A nanobody modelled against the competence protein ComEA

The surface covered by the nanobody ran from the end of one helix of ComEA, a competence protein from Gammaproteobacteria, through a glycine-containing loop and onto the helices that follow. No binding was measured for this work, and every structure and outcome described here was computed.

The target sequence was: MIRTICLAALLTLGGMTAANDVASEPTVNINQADAATLAEALHGVGLARAEAIVRYREANGGFMTPEELANVSGIGLATVDRNQARIRVSDEE

The starting nanobody was: QVQLQESGGGLVQAGGSLRLSCAASGSISSFEAVGWYRQAPGKQREFVAISNEERSRYAGSVKGRFTISRDNAKNTVYLQMNSLEPEDTAVYYCNVYRRRTSYWGQGTQVTVSA

Predicted complex (target, then binder):
Amino acid sequence: MIRTICLAALLTLGGMTAANDVASEPTVNINQADAATLAEALHGVGLARAEAIVRYREANGGFMTPEELANVSGIGLATVDRNQARIRVSDEE
Amino acid sequence: QVQLQESGGGLVQAGGSLRLSCAASGSISSFEAVGWYRQAPGKQREFVAISNEERSRYAGSVKGRFTISRDNAKNTVYLQMNSLEPEDTAVYYCNVYRRRTSYWGQGTQVTVSA
């Protein structure tokens, strides 16, 4: 009788090479982030304008939409459009 | 998908009033915010007014003269414009926001003559 012993080495490590097609673009919550974080995250927004964003939300109780950033001095809708994928107004998943 | 249609624009003399309407497909009570923007000739589109269920905000140049409101039964957003000035001449755009998406209307022309 010939007993064939098949030694199967199971690699329990799944492939970690998931395609990067769902790599998240960094986003920022404009109702919570501090001025330094806003200036780093928002293209075309320097520290002075980021501080204006913080002052606006503190005076007004938060932004209702990303487009409301255009009511902040020195920020227009073109800047909002440029950052469209980066802006959140809430922390949903 | 949301479709927006503005109406109520036209020609008015300075000091006059107009009420703009924005009819939305679907219930406006599902929108997190509604707003109005405008684009004057040769200028970029600018903020006019925004509202949610709790509060409203206005650009400084229109504060005290313009009022945003809504009628949920008619699925309509309004902009009441009083004490109109030639500087208010622009195409006015309705804007709504829901679930991270902004929707825009096609615009309605407002012309204020001296």

Residues were numbered sequentially along each chain, without an antibody numbering scheme. In the starting model, the binder's CDR2 lay over target Asn60 to Glu68, CDR3 met Thr65, Pro66, Glu67 and Val89, and the framework reached Glu67, Asn71 and Leu77. Each step made replacements in the working design, the best sequence up to that point, and was judged against it.

The sequence containing Arg57Phe, in CDR2, was predicted to bind more loosely than the starting design. The arginine had hydrogen-bonded to the backbone of target Asn60 and Gly62, lain against Asn60 and Met64, and formed a salt bridge with Glu68. Phenylalanine only rested on Tyr56 and Asn60. Although binder Arg55 picked up a bond to the Gly62 backbone, a ring with no hydrogen-bonding groups seemed a poor fit for this polar site.

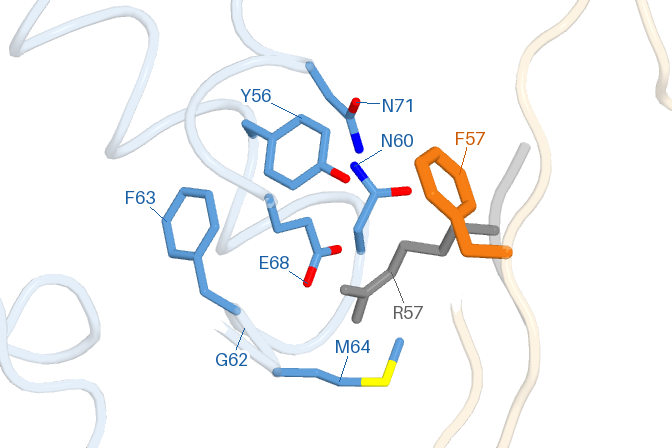
Arg57Phe is shown near target Tyr56, Asn60, Gly62, Met64 and Glu68, with the old side chain gray, the new one orange and the target's residues blue. These views use one predicted model apiece and draw its polar contacts as dashes; the text follows the consensus of the predictions, so the two can differ.

Ile28Leu in CDR1 and Arg100Lys in CDR3, made together, were computed to stabilize binding, and both entered the working design. Position 28 had no lasting contact with the target before or after. Arg100 had grazed target Arg88, Glu92 and Glu93, whereas the lysine held no steady contact. The contacts did not explain the gain, and neither replacement could be credited alone.

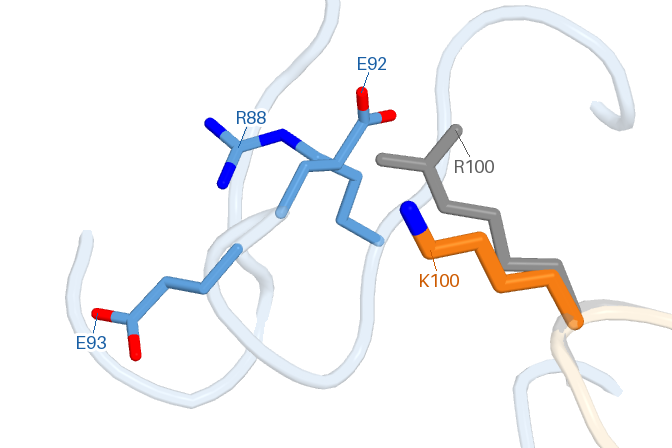
Arg100Lys is shown with target Arg88, Glu92 and Glu93.

Modelled in complex with the target, the Asn52Glu variant appeared a much weaker binder. Both side chains at this CDR2 position lay against target Met64. A longer, charged side chain may have been costly beside the nonpolar methionine, although no lost contact demonstrated this.

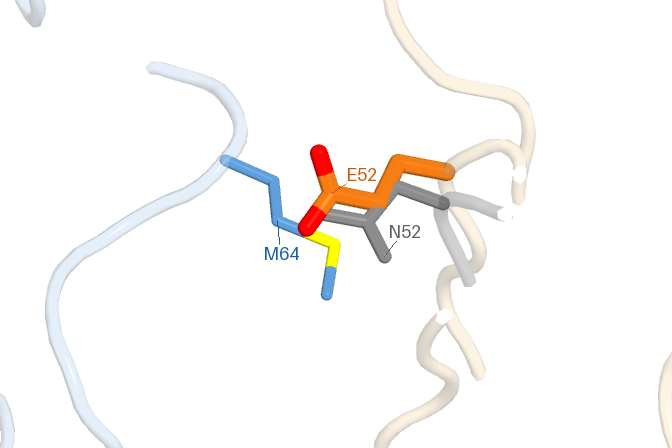
Asn52Glu is shown with target Met64.

With Ala59Thr, also in CDR2, predicted affinity fell far below that of the working design. Either residue only brushed target Asn71. Elsewhere, binder Phe47 lost its contact with target Ala70, while binder Trp104 came to rest on Glu67. These shifts hinted at a disturbed framework face but did not readily account for so large a decline.

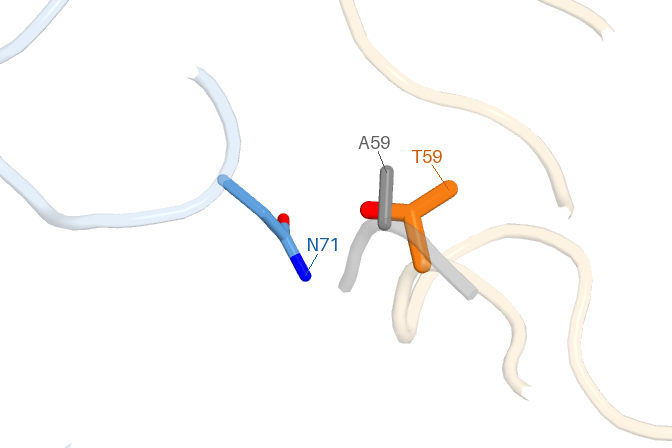
Ala59Thr is shown with target Asn71.

The sequence carrying Tyr97His in CDR3 was expected to bind far more loosely. Tyrosine had spanned target Thr65, Pro66 and Val89. Histidine kept Thr65 and Pro66 but no longer reached Val89, and binder Phe47 parted from Ala70. The smaller, more polar ring probably covered this largely nonpolar patch less well.

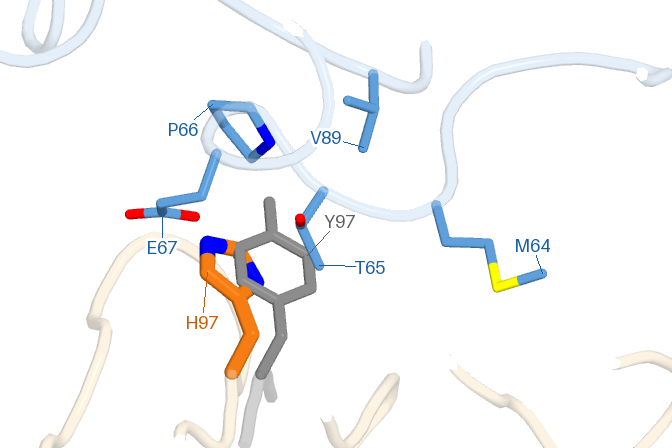
Tyr97His is shown with target Thr65, Pro66, Val89 and their neighbours.

Ala33His, in CDR1, was predicted to be strongly destabilizing for binding. In the working design, the alanine sat at the very edge of contact with target Met64 and Thr65. With histidine, the complex could not be modelled with confidence, so no new contacts could be assigned. There may have been too little room for a ring.

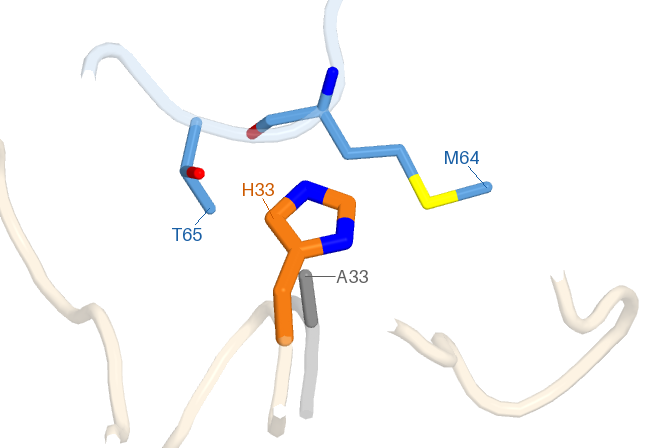
Ala33His is shown with target Met64 and Thr65.

The Tyr58Trp variant emerged from modelling as a weaker binder. Both aromatic residues at this CDR2 position made only marginal contact with target Asn71, and binder Tyr37 gained a hydrogen bond to the Glu67 backbone. The larger ring found no new target surface, and the contacts left the decline unexplained.

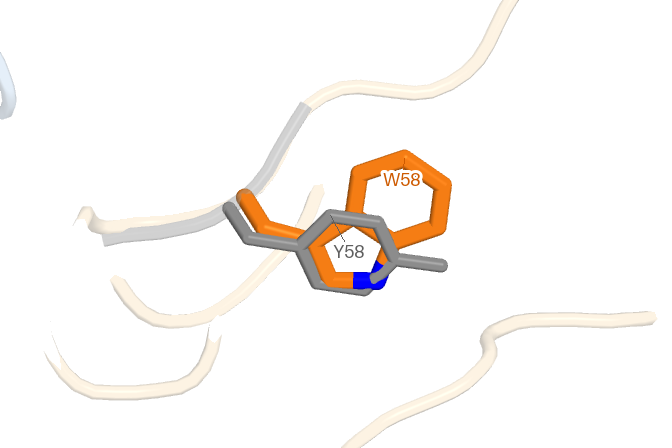
Tyr58Trp is shown alone, with no target residue close enough to be drawn.

Ala33Leu brought a steep decline in predicted affinity. Where alanine had fitted beside target Met64 and Thr65, leucine, like histidine, yielded no reliable model of the complex. Since an aliphatic and a polar aromatic side chain fared alike, size was the likelier obstacle than polarity.

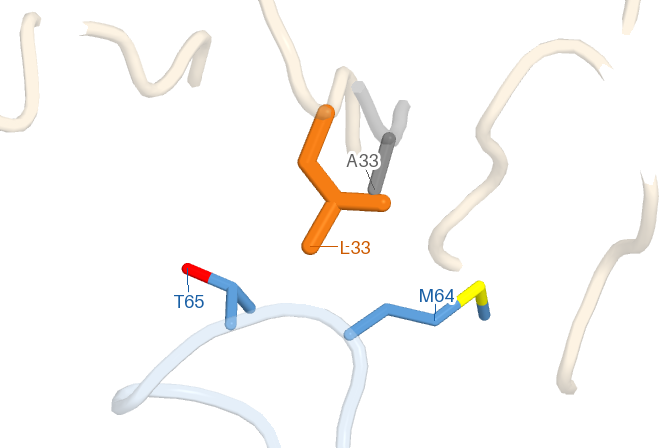
Ala33Leu is shown with target Met64 and Thr65.

The sequence containing Ser51Thr in CDR2 was predicted to bind about as tightly as the working design, which kept its serine. Both residues scarcely met target Met64, so the added methyl group apparently had little to act on. The bond from binder Tyr37 to the Glu67 backbone appeared again, without evident benefit.

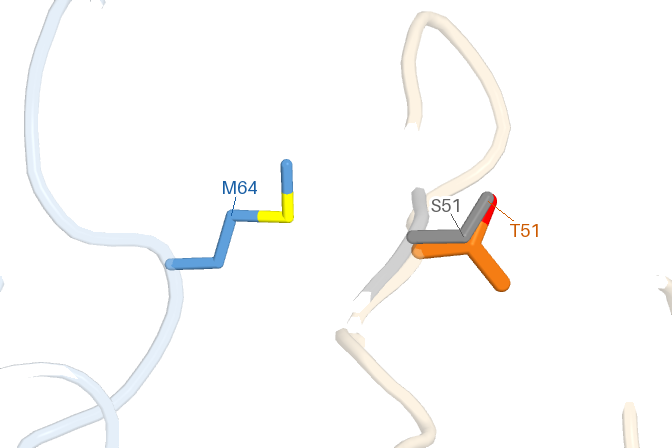
Ser51Thr is shown with target Met64.

Asn52Thr was computed to destabilize binding severely. Threonine still lay against target Met64, but binder Phe47 lost Ala70 and binder Ile50 lost Glu68. Because this neutral replacement did as poorly as glutamate, charge could not explain both results. The particular shape and amide group of asparagine may have helped to seat CDR2.

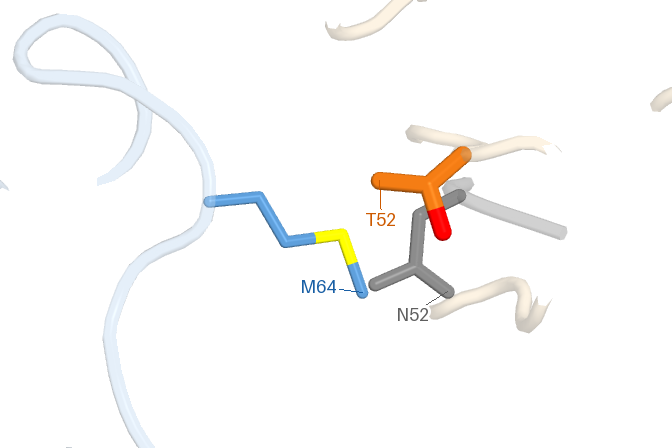
Asn52Thr is shown with target Met64.

In the modelled complex, the Tyr97Arg variant seemed a weaker binder, though the loss was smaller than with histidine. Arginine likewise retained target Thr65 and Pro66 and gave up Val89. The shared loss suggested that the broad tyrosine ring mattered because it bridged the proline and the valine.

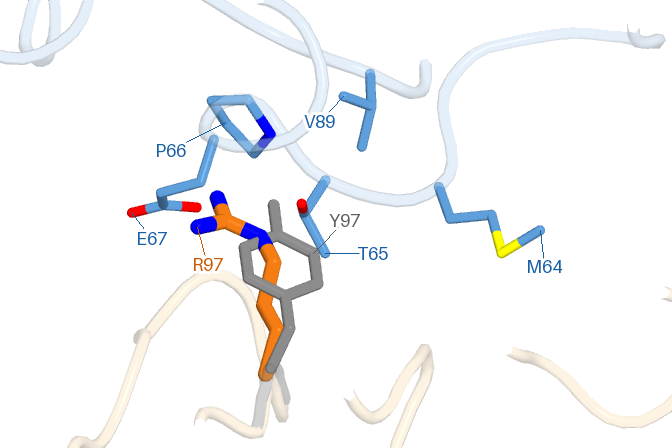
Tyr97Arg is shown with target Thr65, Pro66, Val89 and their neighbours.

Ser102Thr, in CDR3, improved predicted affinity and was carried forward. Serine had hydrogen-bonded to target Glu67. Threonine preserved that bond and also pressed against the glutamate, while binder Tyr37 bonded to its backbone. The Tyr37 bond had already appeared in variants that were no better, so the extra methyl group, adding contact without sacrificing the hydroxyl, was the more plausible source of the gain.

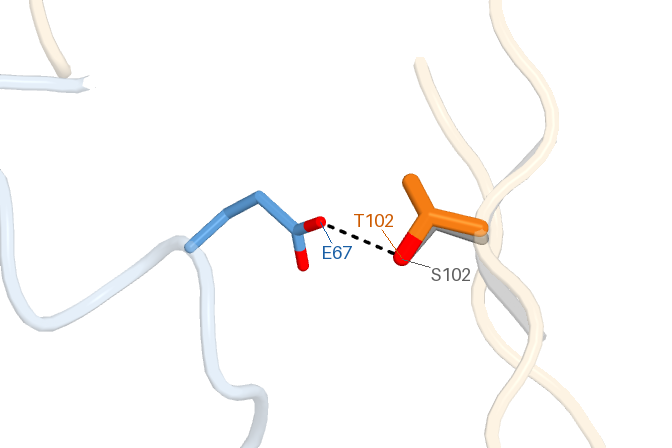
Ser102Thr is shown with target Glu67.

The sequence with Arg57Asn was predicted to bind more tightly and became the working design. Asparagine gave up the arginine's contacts with target Gly62 and Met64, but kept the contact with Asn60 and the bond to its backbone, and exchanged the Glu68 salt bridge for a hydrogen bond. Around it, binder Arg55 bonded to the Gly62 backbone, the backbone of binder Tyr58 bonded to Asn71, and binder Lys100 formed a salt bridge with Glu93. Taken with the phenylalanine result, this suggested that position 57 needed hydrogen bonding more than charge, and that a shorter side chain let its neighbours settle onto the target.

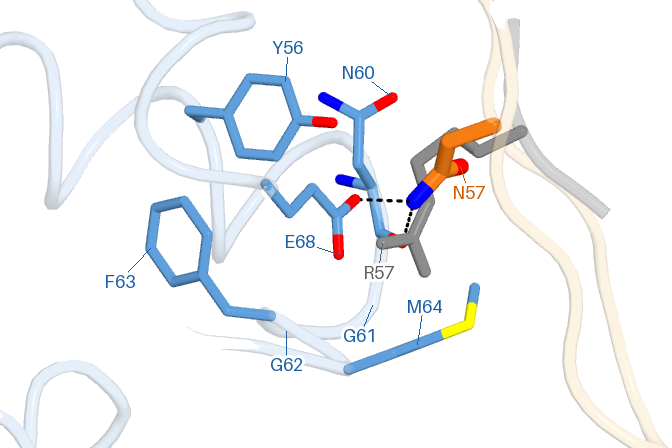
Arg57Asn is shown with target Asn60, Gly62, Met64, Glu68 and nearby residues.

The paired CDR2 replacements Arg55Tyr and Ser56Phe were destabilizing for binding in the calculation. Arg55 had hydrogen-bonded to the backbone of target Asn60, Gly61 and Gly62 and lain along Gly61 and Met64. Tyrosine merely skimmed Met64, as did either residue at position 56. Binder Asn57 also lost its bond to Asn60, and Lys100 its salt bridge. Removing a guanidinium group, well suited to exposed backbone carbonyls, was a likely cause, but the step did not separate the replacements.

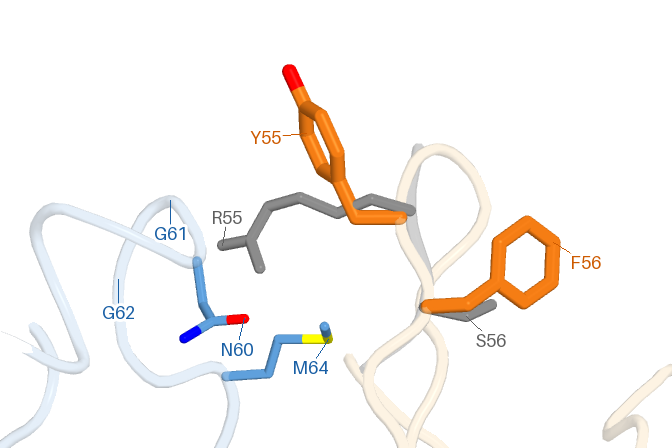
Arg55Tyr and Ser56Phe are shown with target Asn60, Gly61, Gly62 and Met64.

The Ser56Thr variant, modelled with the target, seemed no different as a binder and was not retained. Threonine stayed as peripheral to target Met64 as serine had been. Binder Asn57 lost its bond to the Asn60 backbone, which suggested that this bond alone was not decisive.

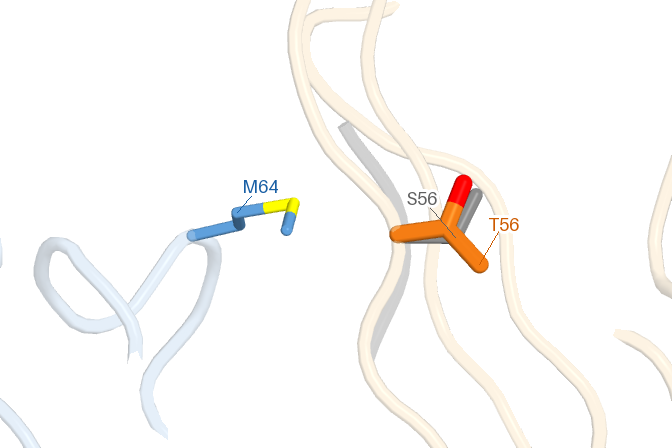
Ser56Thr is shown with target Met64.

With Ala59Asn, predicted affinity hardly departed from that of the working design, and alanine was kept. Asparagine, too, only brushed target Asn71. Added size therefore did not explain the earlier threonine result; branching next to the backbone might have, although the working design had changed in between.

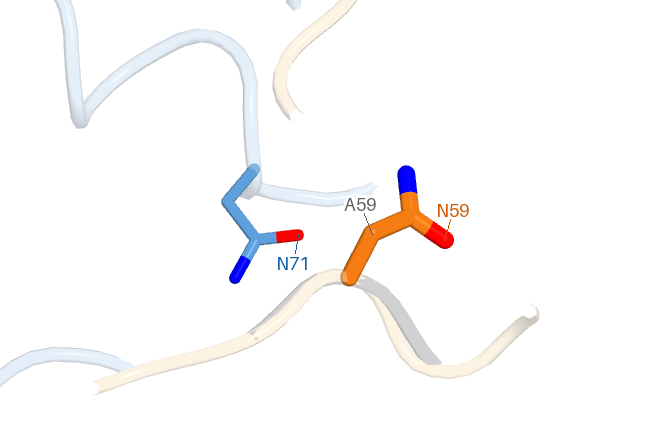
Ala59Asn is shown with target Asn71.

The sequence containing Ile50His in CDR2 was predicted to bind far more loosely. Isoleucine had nestled against target Met64, Thr65 and Glu68, and histidine lost Met64. Contacts from binder Phe47 to Ala70, Asn57 to Asn60 and Tyr58 to Asn71 also disappeared. A flat, polar ring apparently could not replace the aliphatic side chain against the methionine, and the surrounding interface loosened with it.

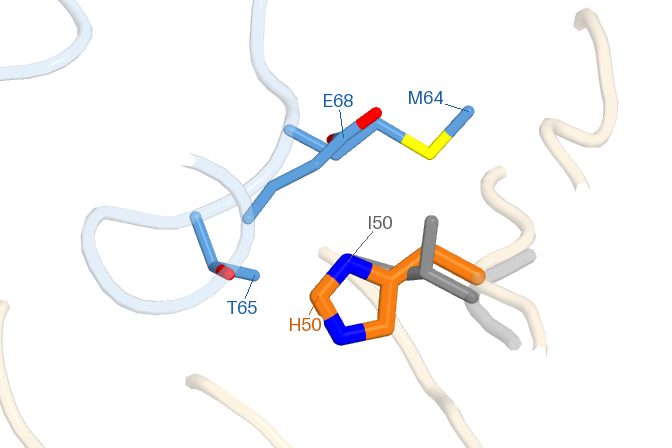
Ile50His is shown with target Met64, Thr65 and Glu68.

The best design overall combined Ile28Leu, Arg100Lys, Ser102Thr and Arg57Asn. It was predicted to bind far better than the starting nanobody, and its interface was modelled with confidence.

Its sequence was: QVQLQESGGGLVQAGGSLRLSCAASGSLSSFEAVGWYRQAPGKQREFVAISNEERSNYAGSVKGRFTISRDNAKNTVYLQMNSLEPEDTAVYYCNVYRRKTTYWGQGTQVTVSA

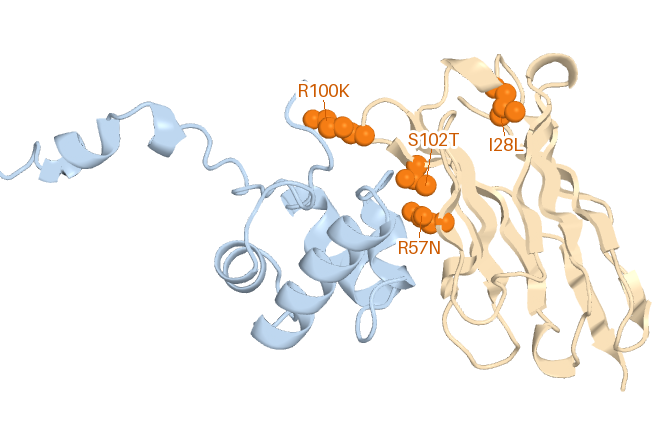
The final complex is shown with the target pale blue, the binder pale orange and the side chains that differ from the start as orange spheres.

Taken together, the predictions favored a binder that met target Met64 with aliphatic Ile50 and with Asn52, and spanned Thr65, Pro66 and Val89 with the aromatic ring of Tyr97. Polar target sites were best served by hydrogen-bonding side chains: the compact amide of Asn57 for Asn60 and Glu68, the hydroxyl and methyl of Thr102 for Glu67, and probably Arg55 for the backbone from Asn60 to Gly62. Binder Tyr37, Arg45 and Phe47 covered the surface from Glu67 to Leu77, though they were never varied, and Lys100 reached Glu93, though it was never tested alone. Conservative replacements at binder positions 51 and 56 made little difference. The predictions disfavored bulk at position 33, histidine at 50, glutamate or threonine at 52, phenylalanine at 57, tryptophan at 58, threonine at 59, and side chains at 97 that fell short of target Val89.